Designing a minibinder for a DUF3010 family protein

The target is a DUF3010 family protein from Roseomonas genomospecies 6.

Target sequence: MHVCGIDIRGKDIILVLGEASSDGLKVKALPRPKITIADADNAEQLRAAKTTLEGILREHAIERIVIKERQKSGMYKPGAASYKLETIVQLNDVCRSVEFLHTKTATKILRDADVEPPTADKQYCEEALLIATALALRETA

Starting binder sequence: SRALQRATRRRVREHQAEIARVVGDGSSTLQDIDDAPNNLDYFLHKFLEEHPDADPALRAEMARILAQTQAEIDAVDALMAQ

Predicted structure:
Amino acid sequence: MHVCGIDIRGKDIILVLGEASSDGLKVKALPRPKITIADADNAEQLRAAKTTLEGILREHAIERIVIKERQKSGMYKPGAASYKLETIVQLNDVCRSVEFLHTKTATKILRDADVEPPTADKQYCEEALLIATALALRETA
Amino acid sequence: SRALQRATRRRVREHQAEIARVVGDGSSTLQDIDDAPNNLDYFLHKFLEEHPDADPALRAEMARILAQTQAEIDAVDALMAQ
Repeated sequence: MHVCGIDIRGKDIILVLGEASSDGLKVKALPRPKITIADADNAEQLRAAKTTLEGILREHAIERIVIKERQKSGMYKPGAASYKLETIVQLNDVCRSVEFLHTKTATKILRDADVEPPTADKQYCEEALLIATALALRETA
Repeated sequence: SRALQRATRRRVREHQAEIARVVGDGSSTLQDIDDAPNNLDYFLHKFLEEHPDADPALRAEMARILAQTQAEIDAVDALMAQ
């Protein structure tokens, strides 16, 4: 089972891909593990981001997407651009299995499976890796 | 606490040194140059999220560095989009 964990930060979609196993996630390296837009009010840039995402999902035969659930209030609430990117992920035409996972739930899944939180080669991918690993463990239990 | 302040500033300096190292390395790709400030951005976001009660001056310093880092990331992302 091939899965994609997604962490949306600012104007970026951060992606971690891998193959699920009962031991967690066998990560598949991406040369550039993020999709970015310069102007979220530009429809052509939004379409290009969607096309780039779908290309990645298709190439790697992704069957499950999990998005890090974000807080909707407080100092670090998501901005408008990040909600547009979230919508692009939800409405993609390649993988219809899209769900949200809160970091606390992901951490509990790893703990219950006696799996240590994984470390990513690129530190900024760690939250996407965490939720993808949690999905992998949940689906192979 | 003063221990948290020292540790936080040390981590930021380590990230900043890594950015400088990668930028100065003639074999670095644009992806390498983009990755390093993204790691600092991630650290700063986590610090501000995890330490809402930290010293206000420290939080303001980290927020200022975050804004600078995000501007650098935007510039590199624009180059990569060409």

All structures and changes in binding here are computed predictions, not measurements.

1. Q: With phenylalanine in place of the binder's Leu48 and valine in place of its Asp74, is binding tightened or loosened? A: Greatly loosened, by the look of the prediction. In the starting design, Leu48 in helix 2 rests against target Tyr76, and Asp74 in helix 3 forms a salt bridge with target Lys11. The mutant cannot be placed reliably on the target. Extra bulk or the missing charge could be responsible.

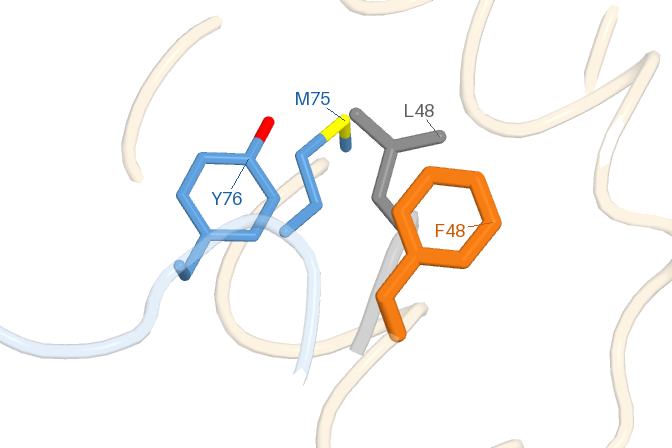
Phenylalanine in place of Leu48 near target Met75 and Tyr76, with the old side chain gray, the new one orange and target residues blue. Here and below, any dashes link polar atoms that lie close in one sampled model; the text counts only contacts that most of the models share.

2. Q: Does glutamate in place of Ala75 strengthen the binder's hold? A: Yes, it strengthens predicted binding. Neither side chain at this helix 3 position touches the target steadily, and neighboring Asp74 loses its bridge to target Lys11, so the contacts do not explain the gain. This mutant becomes the current lead.

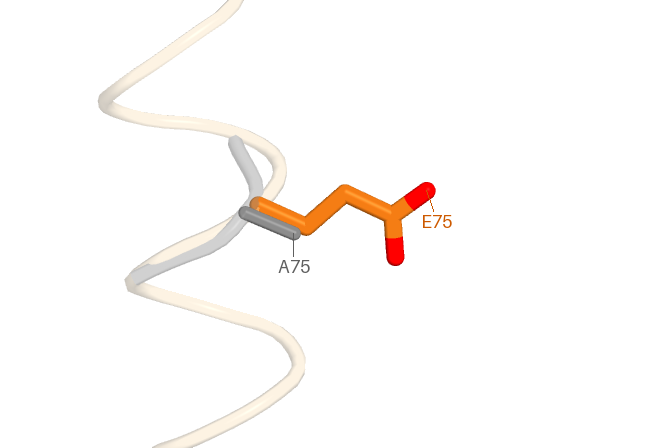
Glutamate in place of Ala75, with no target residue close enough to draw.

3. Q: Does alanine in place of Asn39 reduce binding? A: Yes, the prediction falls sharply. From helix 2, Asn39 hydrogen-bonds to the backbone of target Gln123 and Tyr124 and lies against Gln123. Alanine has no amide to make those bonds, which probably explains why no dependable binding arrangement emerges.

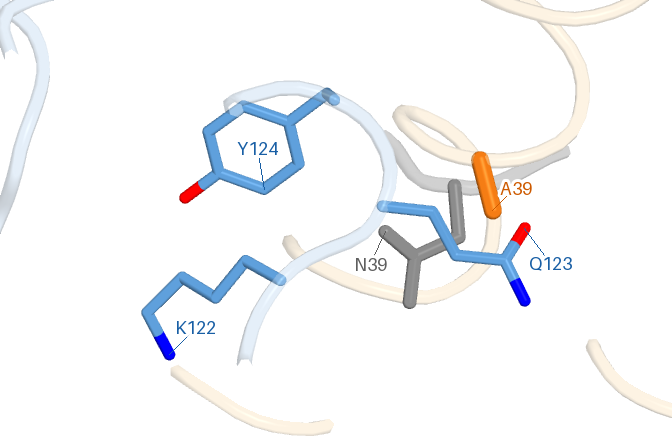
Alanine in place of Asn39 near target Lys122, Gln123 and Tyr124.

4. Q: Is the effect of arginine in place of Glu49 on affinity positive, negative, or null? A: Negative, as modelled. Glu49 in helix 2 only grazes target Tyr76. Arginine forms a salt bridge with target Glu127, but the binder's Lys46 loses its own bridge to that residue. Arginine also sits near positively charged target Lys68, so the swap seems to trade one bridge for another while adding repulsion.

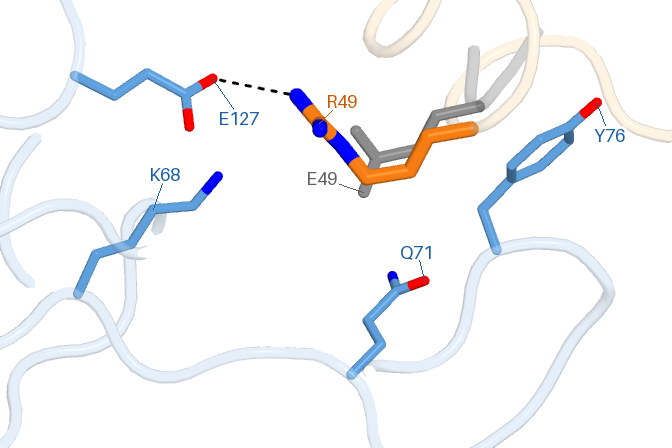
Arginine in place of Glu49 near target Lys68, Gln71, Tyr76 and Glu127.

5. Q: With alanine in place of Tyr42, is binding tightened or loosened? A: Much loosened, according to the prediction. Tyr42 in helix 2 nestles against target Arg9, Gln123, Tyr124, Glu126 and Glu127, and hydrogen-bonds to Glu126. A methyl group can hardly replace that broad ring, and the mutant finds no convincing fit.

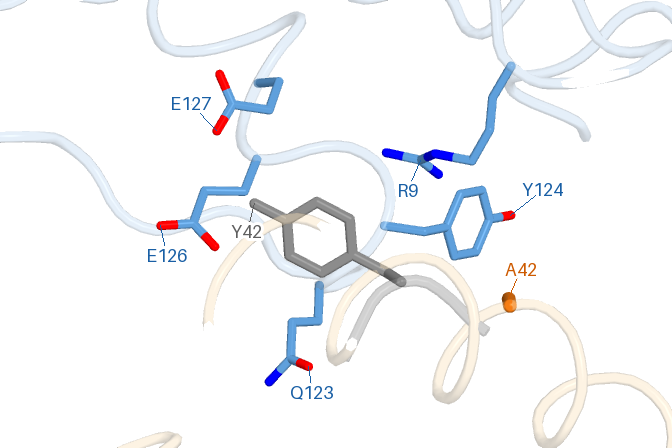
Alanine in place of Tyr42, overlaid on the earlier design's pose, with target Arg9, Gln123, Tyr124, Glu126 and Glu127.

6. Q: Does valine in place of Asp35 strengthen the binder's hold? A: No, predicted binding gets far weaker. Asp35 in helix 2 lies against target Lys122 and Tyr124, forming a salt bridge with the first and a hydrogen bond with the second. Nonpolar valine can make neither bond, a likely reason the mutant's position on the target becomes uncertain.

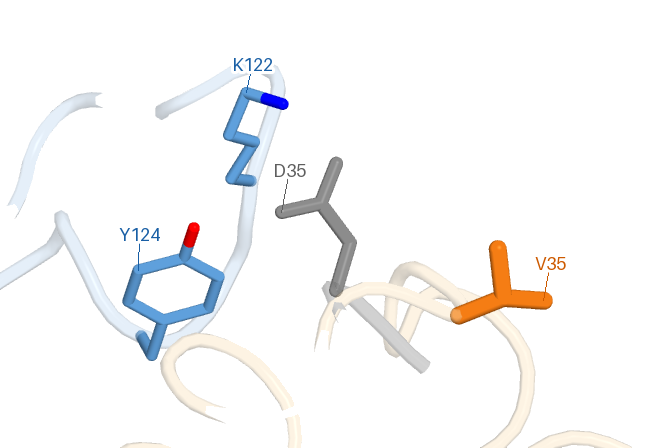
Valine in place of Asp35, overlaid on the earlier design's pose, with target Lys122 and Tyr124.

7. Q: Does phenylalanine in place of Leu48, on its own, reduce binding? A: Yes, it greatly reduces predicted binding. Where leucine meets target Tyr76, the ring meets target Met75. The binder's Arg59 loses a hydrogen bond to Tyr76, and its Gln31 comes away from target Pro31 and Arg32. The larger side chain may shift the whole binder, and could be enough to account for mutant 1.

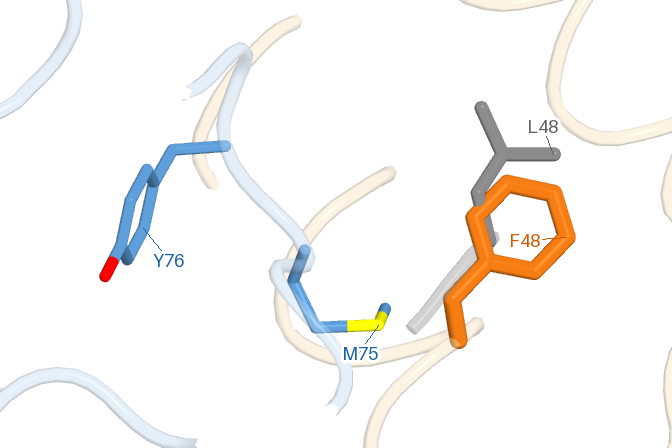
Phenylalanine in place of Leu48 near target Met75 and Tyr76.

8. Q: Is the effect of histidine in place of Phe43 positive, negative, or null? A: Negative for computed affinity. Neither residue at this helix 2 position keeps steady contact with the target. Yet the binder loses Gln31's contact with target Arg32, Asp34's bridge to target Lys34 and Asp35's hydrogen bond to target Tyr124. Phenylalanine may help hold the helix in position.

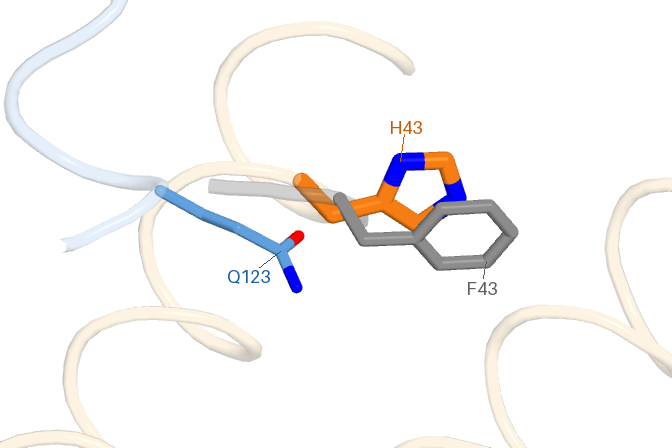
Histidine in place of Phe43 near target Gln123.

9. Q: With glutamate in place of both Asp34 and Asp77, is binding tightened or loosened? A: Tightened, going by the prediction. Both aspartates, in helices 2 and 3 respectively, form salt bridges with target Arg32 and Lys34. Glu34 keeps only the Arg32 bridge. Glu77 keeps both and stays near negatively charged target Asp12, but gives up contact with target Thr36. Longer acids may reach this basic patch more comfortably, though the contacts show no clear gain and neither swap can take sole credit. This mutant becomes the current lead.

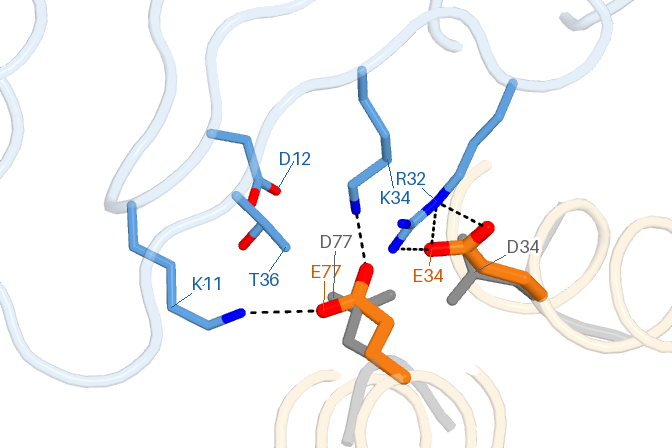
Glutamates in place of Asp34 and Asp77 near target Lys11, Asp12, Arg32, Lys34 and Thr36.

10. Q: Do asparagine in place of His15 and methionine in place of Arg59 strengthen the binder's hold? A: No, modelled binding gets weaker. Position 15 in helix 1 just brushes target Gln123 either way. Arg59 in helix 3 touches and hydrogen-bonds to target Tyr76, whereas methionine makes no lasting contact. The binder's Glu50 also ends up near the like charge of target Glu127. Losing arginine is a plausible cause, but it is not tested alone.

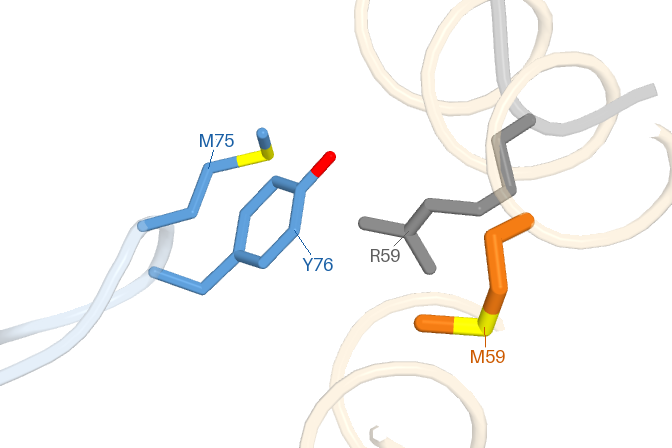
Methionine in place of Arg59 near target Met75 and Tyr76.

11. Q: Do isoleucine in place of Leu48 and aspartate in place of Glu77 reduce binding? A: Yes, they reduce predicted binding. Isoleucine still touches target Tyr76, but the binder's Arg59 loses its hydrogen bond there. Asp77 keeps the bridges to target Arg32 and Lys34 and adds contact and a hydrogen bond with target Thr36, while the binder's Glu34 settles against Arg32 and Lys34. These added contacts bring no net benefit, and either swap could be the cause.

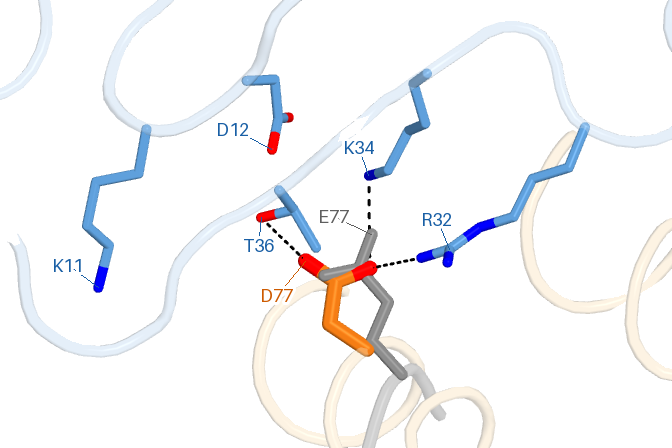
Aspartate in place of Glu77 near target Lys11, Asp12, Arg32, Lys34 and Thr36.

12. Q: In the current lead, is the effect of alanine in place of Tyr42 positive, negative, or null? A: Strongly negative, as computed. Alanine retains contact with target Tyr124 but loses target Arg9, Gln123 and Glu127. The binder's His45 gains a hydrogen bond to target Tyr76 as its Arg59 loses one. Together with mutant 5, this suggests the site needs the ring's broad surface.

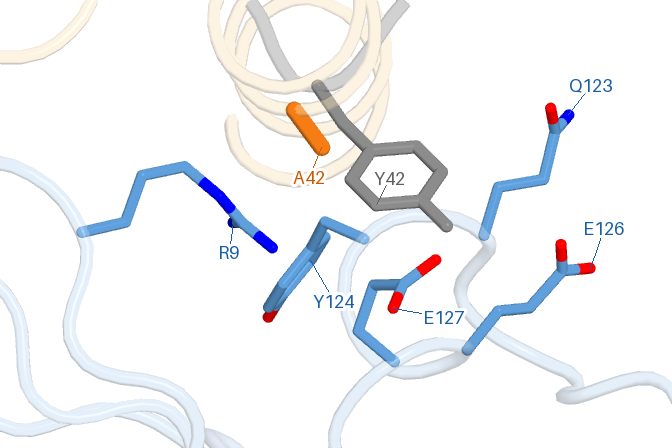
Alanine in place of Tyr42 near target Arg9, Gln123, Tyr124, Glu126 and Glu127.

13. Q: With serine in place of Asn39 and leucine in place of Lys46, is binding tightened or loosened? A: Badly loosened, the prediction suggests. No trustworthy fit is found. Serine may be too short to reproduce asparagine's bonds to the backbone of target Gln123 and Tyr124, and leucine cannot keep Lys46's bridge from helix 2 to target Glu127. Their shares of the loss cannot be separated.

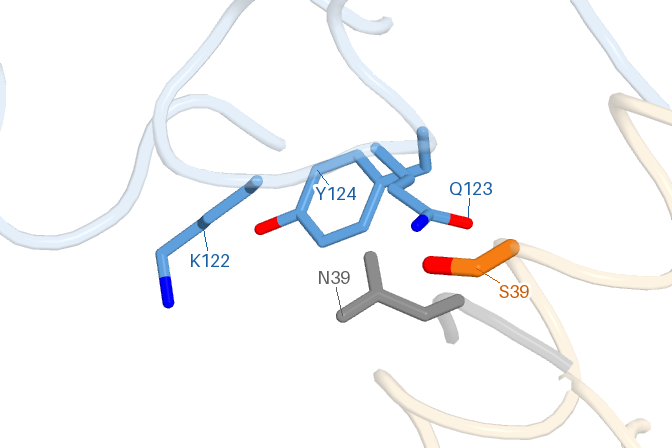
Serine in place of Asn39 near target Lys122, Gln123 and Tyr124.

14. Q: Do aspartate in place of Glu34 and phenylalanine in place of Leu48 strengthen the binder's hold? A: No, binding is expected to be far weaker. In the current lead, Glu34 bridges to target Arg32 and Leu48 touches target Tyr76, but the mutant's placement is unresolved. Phenylalanine alone is already costly in mutant 7, so this says little about aspartate.

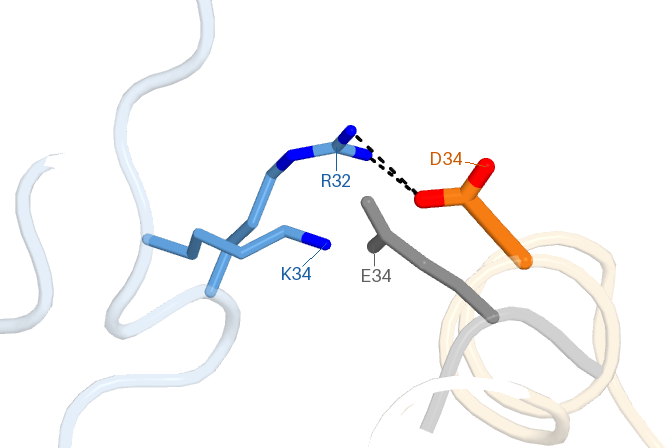
Aspartate in place of Glu34 near target Arg32 and Lys34.

15. Q: Does methionine in place of Asn38 reduce binding? A: No, it increases predicted binding. Asn38 in helix 2 hydrogen-bonds to target Lys34 and touches target Tyr124. Methionine gives up the bond and lies against both residues, while the binder's Glu34 also gains contact with Lys34. A flexible, nonpolar chain probably suits the space between lysine's hydrocarbon stem and the tyrosine ring. This mutant becomes the current lead.

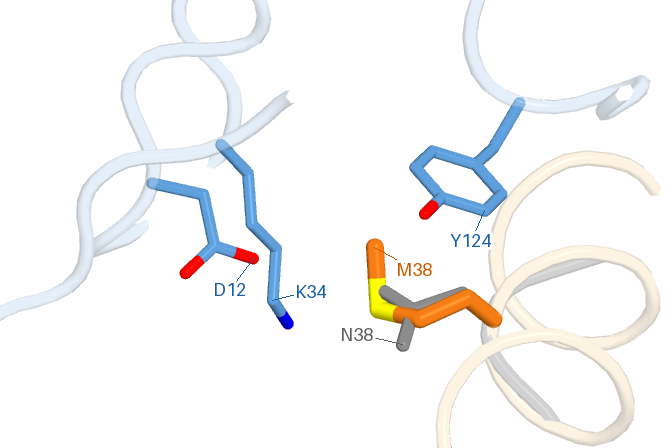
Methionine in place of Asn38 near target Asp12, Lys34 and Tyr124.

16. Q: Is the effect of lysine in place of both Glu34 and Glu77 positive, negative, or null? A: Steeply negative for predicted affinity. Both glutamates bridge to target Arg32 and Lys34, and Glu77 also reaches target Lys11. Lysines would face these residues with like charges, which probably explains why the mutant has no credible docked position.

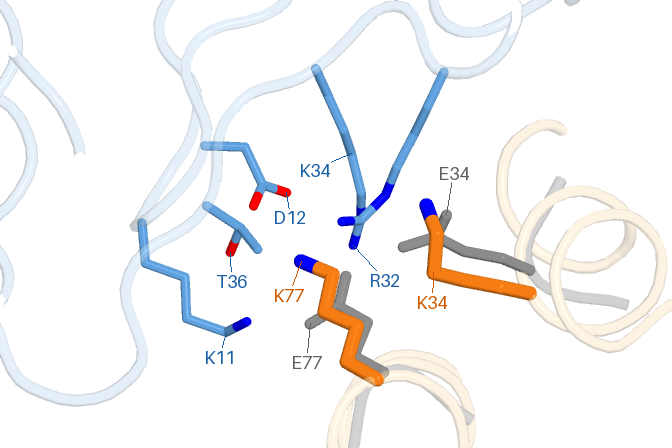
Lysines in place of Glu34 and Glu77, overlaid on the earlier design's pose, with target Lys11, Asp12, Arg32, Lys34 and Thr36.

17. Q: With only lysine in place of Glu77, is binding tightened or loosened? A: Greatly loosened in the model. Lysine bridges to target Asp12, hydrogen-bonds to target Thr36 and touches target Lys11, but glutamate's bridges to target Lys11, Arg32 and Lys34 vanish. The interface rearranges: the binder's Glu34 approaches the like charge of Asp12, its Met80 leaves Arg32, and its Asp35 trades packing on target Lys122 for a bridge to Lys34. Pairing with Asp12 apparently cannot repay losing the basic patch.

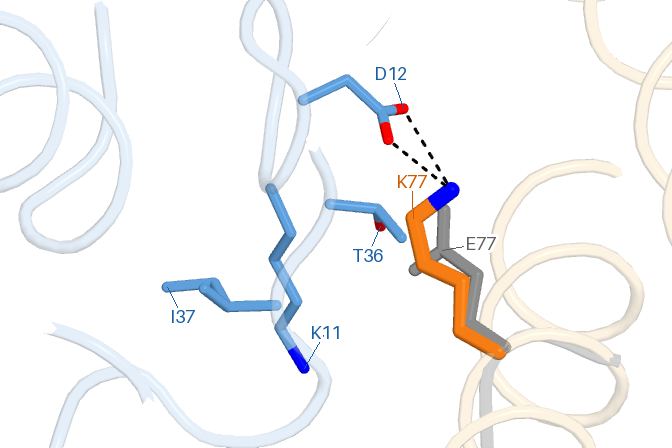
Lysine in place of Glu77, with the old binder overlaid on the new pose, near target Lys11, Asp12, Thr36 and Ile37.

The best design is mutant 15, which carries Glu34, Met38, Glu75 and Glu77. Its interface is modelled with confidence, and it is predicted to bind far better than the starting design.

Final binder sequence: SRALQRATRRRVREHQAEIARVVGDGSSTLQDIEDAPMNLDYFLHKFLEEHPDADPALRAEMARILAQTQAEIDEVEALMAQ

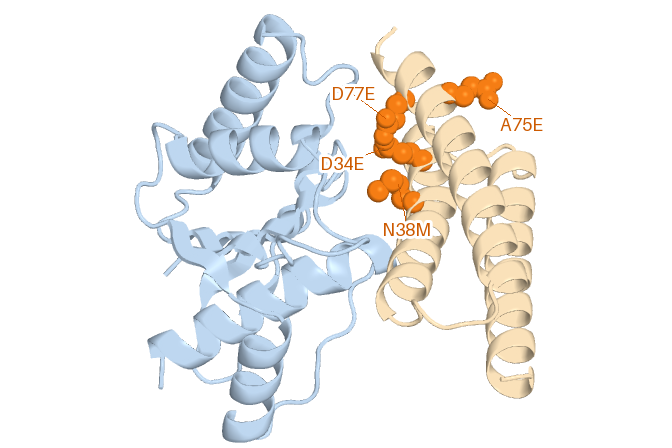
The whole final complex, with the target pale blue, the binder pale orange and side chains that differ from the start as orange spheres.

What does this target want? The predictions favor an interface centered on binder helix 2. Position 35 suits an acid that bonds to target Lys122 and Tyr124, position 39 an asparagine for the backbone of target Gln123 and Tyr124, and position 42 a broad tyrosine ring. At 38, methionine does better than asparagine between target Lys34 and Tyr124. Leucine at 48 suits target Tyr76, and Lys46 supplies a positive partner for target Glu127.

The target's basic patch of Lys11, Arg32 and Lys34 calls for acids, with glutamates at binder positions 34 and 77 favored as a pair. Glu75 and Phe43 are also preferred, despite making no steady target contact. The predictions argue against lysine at 77, alanine at 39 or 42, valine at 35, phenylalanine at 48 and arginine at 49.